Q: What surface does this minibinder cover on its target, a ComF family protein from a Deltaproteobacteria bacterium?

The target sequence is: MARAWACYPSEEREGHPLREVVQRFKYGRKISLGKPLGRLLARGSREFFADHPANVVVPVPLHPKRLRWRGFNQALILGREVARQWKVPMDPFILERRRETPPQTQLDEEERRKNMRGAFSVNSEKSVEGNTILLVDDVYTSGATVNECSRTLLRAGAKEVYVLTLARTV

The 77-residue starting design is: QPPRIRTFIYLPIFLDGKLLVAALEKADDGEPKLYVIDYDTGKRYKPSELSPELREILRAFVRSHGVDPSIVDRLAQ

A: It covers an exposed strand and the helices on either side. The binder's first strand forms backbone hydrogen bonds along target V161 to A167. Its side chains point toward target L40, L41 and F48 on one face, and target Y140, S150 and L154 on the other. All structures and binding effects here are computed, not measured.

Q: What does the binder mutation R4D do?

A: Binder R4, early in the first strand, rests against target L154 and makes a backbone hydrogen bond with target V161. Predicted binding is far weaker with aspartate, and the starting design stays. No reliable binding arrangement emerges. Aspartate is short and poorly suited to strands, so it may both lose the packing and unsettle the pairing.

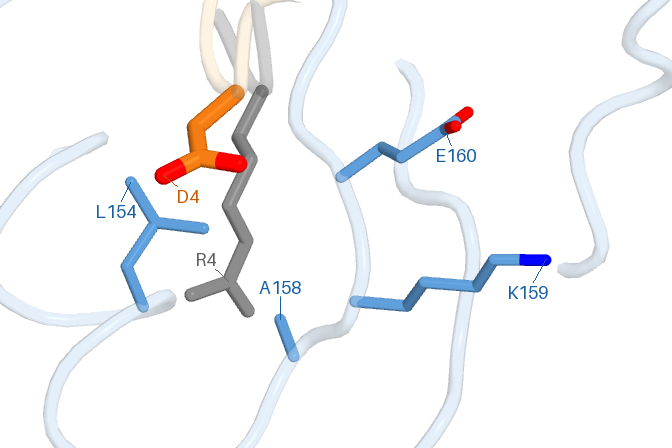
Binder R4D near target L154, K159 and E160, with the old side chain gray, the new one orange and target residues blue. Dashes in these pictures mark polar contacts in a single prediction; the text follows the consensus of the predictions, so the two can differ.

Q: What about I13M with S64Y?

A: Binder I13, in the first strand, has no consistent target contact, while S64, in the helix, grazes target R168 and V170. The pair is strongly disfavored by the calculation and is dropped. The binder cannot be placed with confidence. A bulky tyrosine might crowd the interface edge, but neither mutation can be singled out.

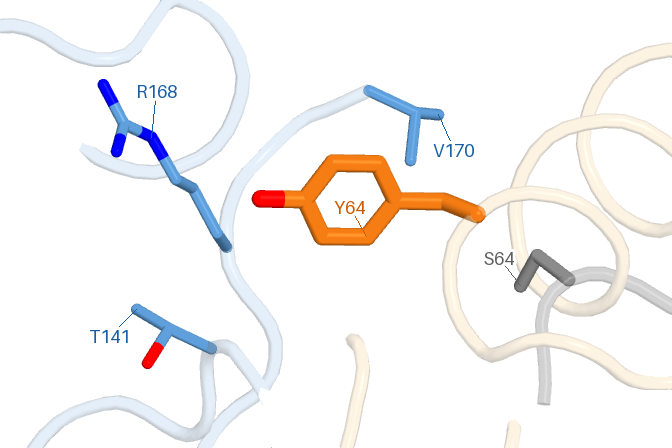
Binder S64Y beside target T141, R168 and V170.

Q: How does a design with I5L, F8T and L19K fare?

A: In the binder's first strand, I5 lies against target S150 and L154, and F8 against target F48, F49 and L164. Binder L19, in the second strand, touches target H16. Predicted affinity falls sharply, so the start remains the working design. There is no dependable model of the complex. Removing a large ring from a hydrophobic patch is a plausible cause, though the other mutations may contribute.

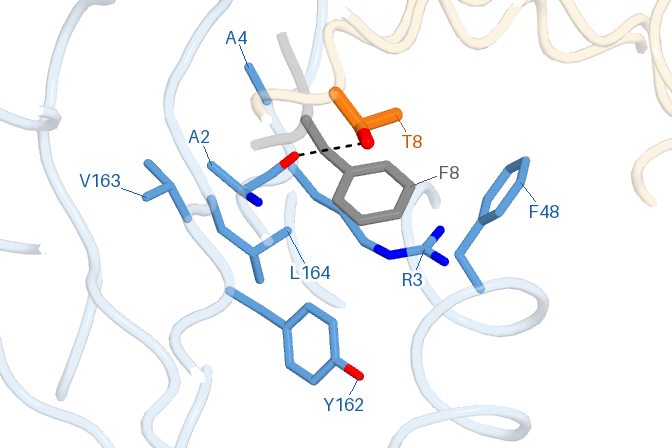
Binder F8T with target F48, Y162, V163 and L164.

Q: And T7I together with Y10I?

A: These sit on opposite faces of the binder's first strand. T7 touches target Y140 and V163. Binder Y10 lies against target L41, G44 and S45, hydrogen bonding to the backbone of G44 and S45. The pair is predicted to strengthen binding greatly, and this becomes the working design.

Binder I7 keeps the same partners, while I10 contacts target L41, L164 and L166 and preserves the strand pairing. Binder V21 and Y39 now reach target G44, although binder F8 loses target L164. Isoleucine favors strands and probably suits these nonpolar surfaces, but the credit belongs to the pair.

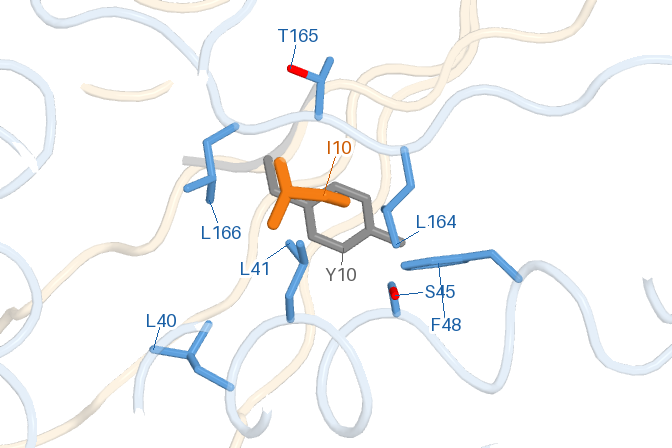
Binder Y10I among target L41, S45, L164 and L166.

Q: What happens with I13V?

A: Binder I13 still has no regular partner on the target. Predicted binding is about the same, and the mutation is not kept. Valine only brushes target A6, so there is probably little packing to gain or lose from this small change.

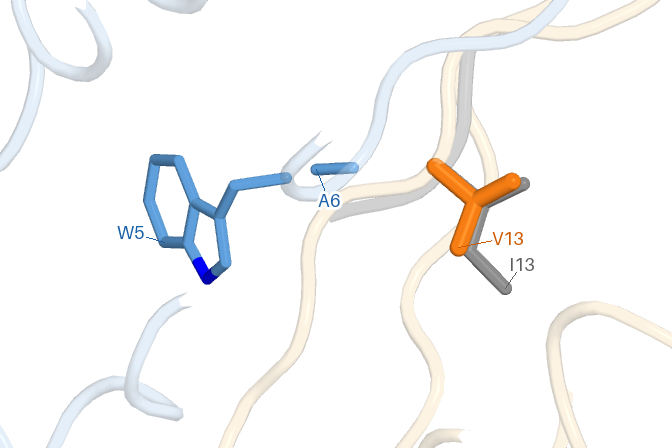
Binder I13V near target W5 and A6.

Q: What does F14E do?

A: Binder F14, late in the first strand, contacts target H16, L18, R19 and V22, and its backbone bonds to target C7. Predicted affinity is essentially unchanged, so the working design stays. Glutamate merely skims target A2 and R3, and small shifts occur elsewhere, such as binder P12 reaching target L166. The contacts do not explain why losing the ring costs so little.

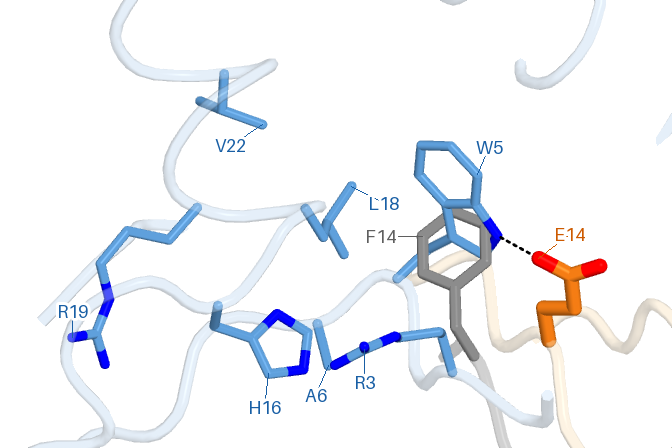
Binder F14E with target R3, H16, L18, R19 and V22.

Q: How about R6E with F14K?

A: Binder R6 pairs through its backbone with target V161 and V163, and both leans on and hydrogen bonds to target Y162. Binder F14 lies on the patch around target H16 and L18. This design is a far poorer predicted binder and is set aside. Its placement is too uncertain to read contacts from. Either charge change could be responsible.

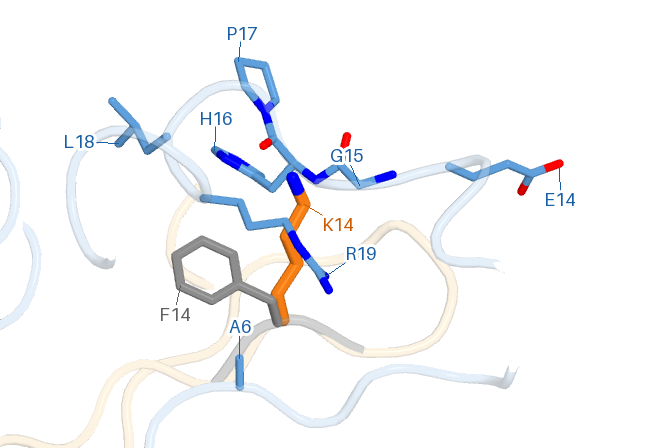
Binder F14K, overlaid on the working design's pose, near target H16, L18 and R19.

Q: What comes of P3F and I7Y?

A: Binder P3, in the opening loop, touches target L154, and binder I7 sits against target Y140 and V163. Together the mutations are predicted to weaken binding, and neither is kept. Both new residues retain those partners, and binder Y7 adds contact with target V146 and a hydrogen bond to target N147. These added contacts leave the decline unexplained.

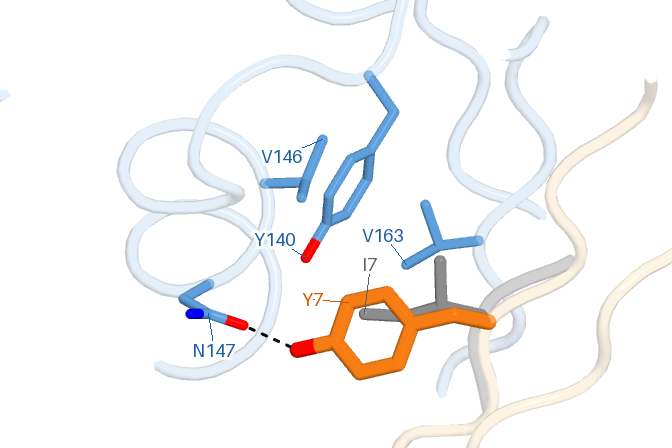
Binder I7Y among target Y140, V146, N147 and V163.

Q: And P12F?

A: Binder P12, within the first strand, touches target W5 and L40. With phenylalanine, predicted affinity rises, and the mutation joins the working design. Binder F12 reaches target L18, L37, L40, L41 and L166, and forms a backbone hydrogen bond with target C7. The likely benefit is twofold: the ring fills a leucine-rich pocket, and the backbone gains the amide hydrogen that proline lacks.

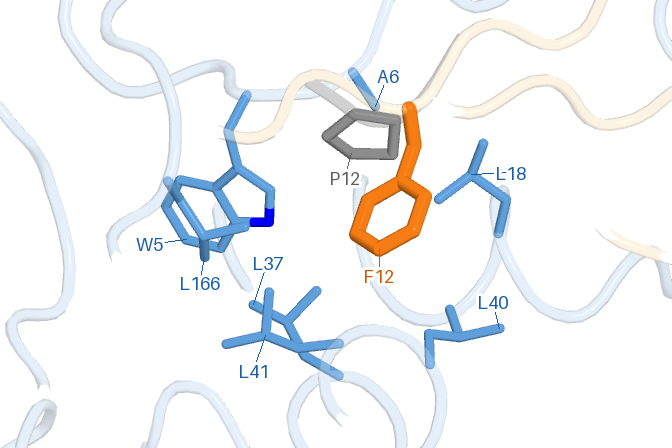
Binder P12F with target W5, L18, L37, L40, L41 and L166.

Q: What is the effect of F14E, I37R and G42K together?

A: In the working design, F14 touches target P9 and H16. Binder I37, in the third strand, rests on target E47 and F48, while binder G42, in a loop, has no lasting contact. The combination is favored by the calculation, and all three carry forward.

Binder E14 contacts target H16 and L18 and pairs with the backbone of target R3. Binder R37 keeps the old packing and takes over the salt bridge to target E47 from binder R44. Binder K42 hydrogen bonds to the backbone of target R43, despite their like charges. Since F14E alone makes little difference in an earlier design, the other mutations may matter more, but neither is isolated.

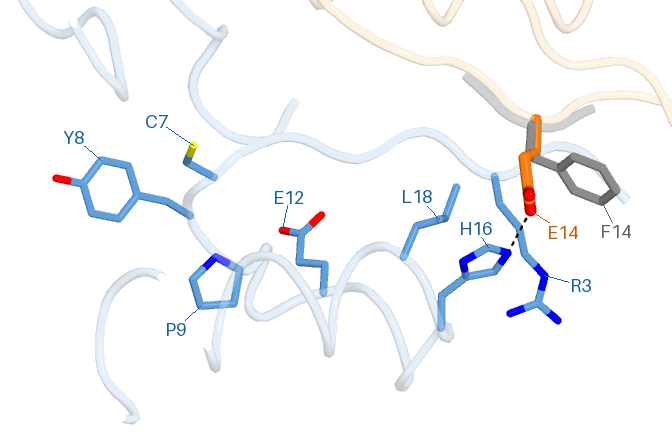
Binder F14E near target R3, P9, H16 and L18.

Q: What about F12Y, A23I and F61Y?

A: Binder F12 now sits among target W5, L40, L41 and L166, with a backbone bond to W5. Binder A23, in the second strand, touches target F48, and F61, in the binder's helix, touches target A167. Predicted binding is much weaker, and the design is discarded.

Binder Y12 hydrogen bonds to the backbone of target L40 but loses target L41, L166 and the backbone bond to W5. The other new residues keep their partners, while binder R37 loses target F48. The hydroxyl may suit the nonpolar pocket poorly, and isoleucine may crowd target F48, though the effects cannot be separated.

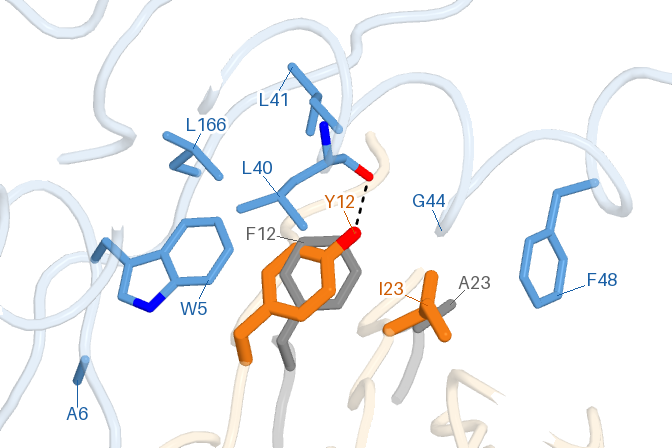
Binder F12Y and A23I with target W5, L40, L41, F48 and L166.

Q: And F12Y paired with R37V?

A: Binder F12 occupies the same pocket, and R37 lies against target E47 and F48, forming a salt bridge with the former. The result is a poorer predicted binder, so the working design stands. Binder Y12 again bonds to the backbone of target L40 and loses target L41 and the backbone bond to W5. Binder V37 retains only target F48. The recurring pattern casts suspicion on the hydroxyl, but the missing salt bridge may also count.

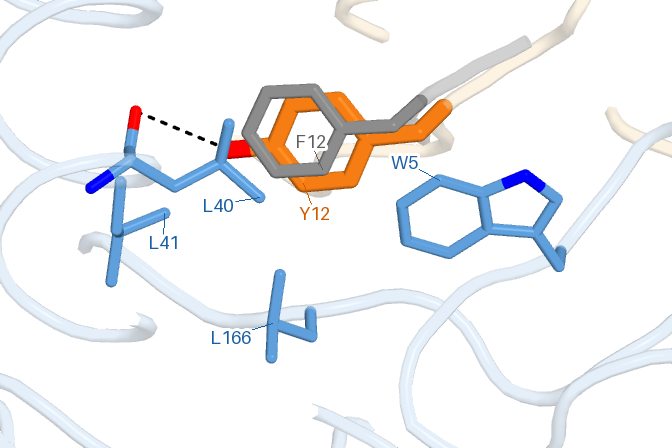
Binder F12Y among target W5, L40, L41 and L166.

Q: How do P3E, R6L and I57V fare?

A: Binder P3 has no persistent contact at this stage. Binder R6 pairs with the target strand and touches target Y162, and I57, in the binder's helix, just reaches target A2. Predicted affinity holds roughly level, and the mutations are not adopted. Binder E3 and V57 add nothing new, while L6 keeps the pairing and lies against target H52 and Y162. The backbone at this position may matter more than the positive charge.

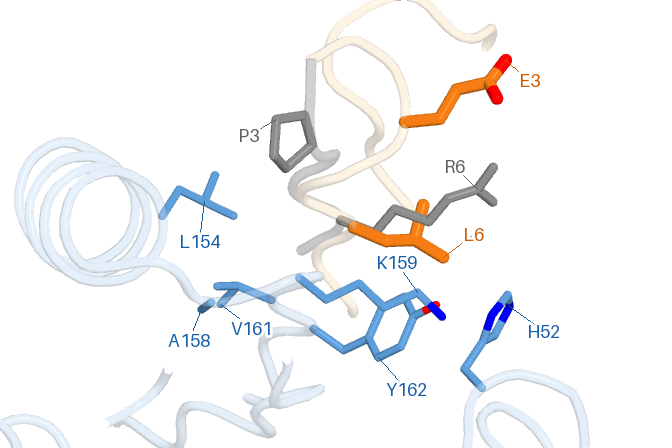
Binder R6L and P3E with target H52, L154, V161 and Y162.

Q: What does I57V do by itself?

A: Binder I57 has only its glancing contact with target A2. The calculation shows no clear preference, so isoleucine stays. Valine makes no consistent contact, which suggests that this position contributes little to the interface.

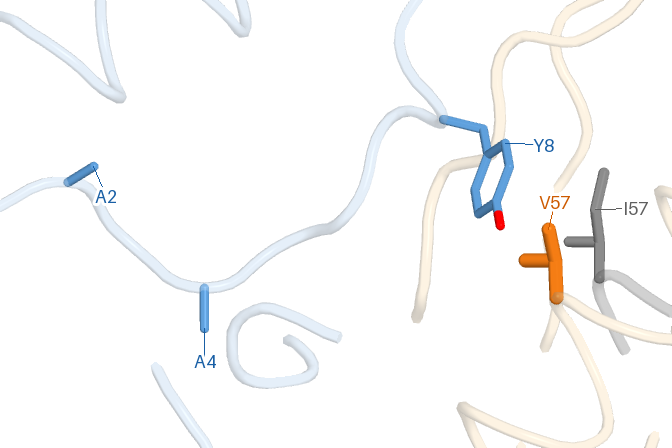
Binder I57V near target A2, A4 and Y8.

Q: And L15I?

A: Binder L15, toward the end of the first strand, rests on target A2. Predicted binding hardly changes, and leucine is retained. Isoleucine touches the same residue, so these similarly sized nonpolar side chains appear interchangeable here.

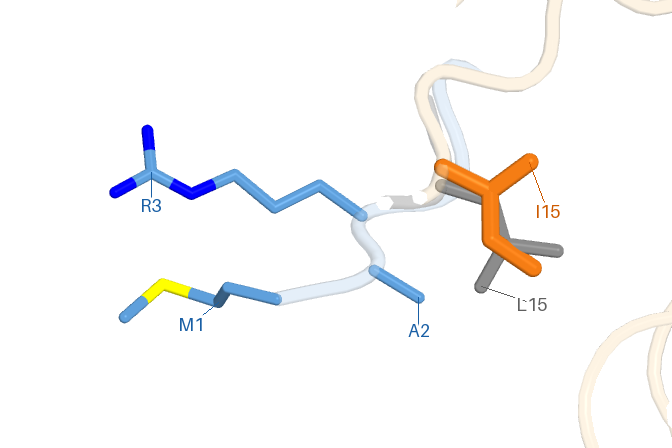
Binder L15I beside target M1, A2 and R3.

Q: Which design comes out best overall?

A: The one carrying T7I, Y10I, P12F, F14E, I37R and G42K. Its predicted binding is far stronger than that of the start, and its interface is modelled with confidence.

Its sequence is: QPPRIRIFIILFIELDGKLLVAALEKADDGEPKLYVRDYDTKKRYKPSELSPELREILRAFVRSHGVDPSIVDRLAQ

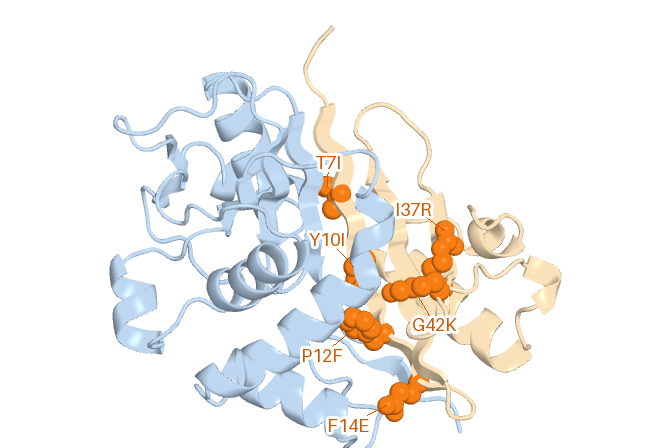
The whole final complex, with the target pale blue, the binder pale orange and side chains that differ from the start as orange spheres.

Q: What does this target want from a binder?

A: The predictions favor a long strand that pairs with target V161 to A167 and continues to target W5 and R3. On one face they favor hydrophobic side chains: binder F8 against target F48 and F49, binder I10 against target L41 and L164, and binder F12 in the pocket around target L40 and L166. Only F12 has a gain tied to a single mutation. On the other face, binder I5, I7 and I9 cover target L154, V163 and Y140. At the rim, the favored design places binder R37 by target E47, combining packing with a complementary charge. Binder positions 13, 15 and 57 tolerate conservative swaps, and 14 accepts glutamate.

The predictions disfavor aspartate at binder position 4. Less certainly, because these come with other mutations, they disfavor glutamate at 6, threonine at 8, and tyrosine at 7, 12 or 64. Overall, they favor intact strand pairing and well-fitted nonpolar side chains over extra side-chain hydrogen bonds in the core of the interface.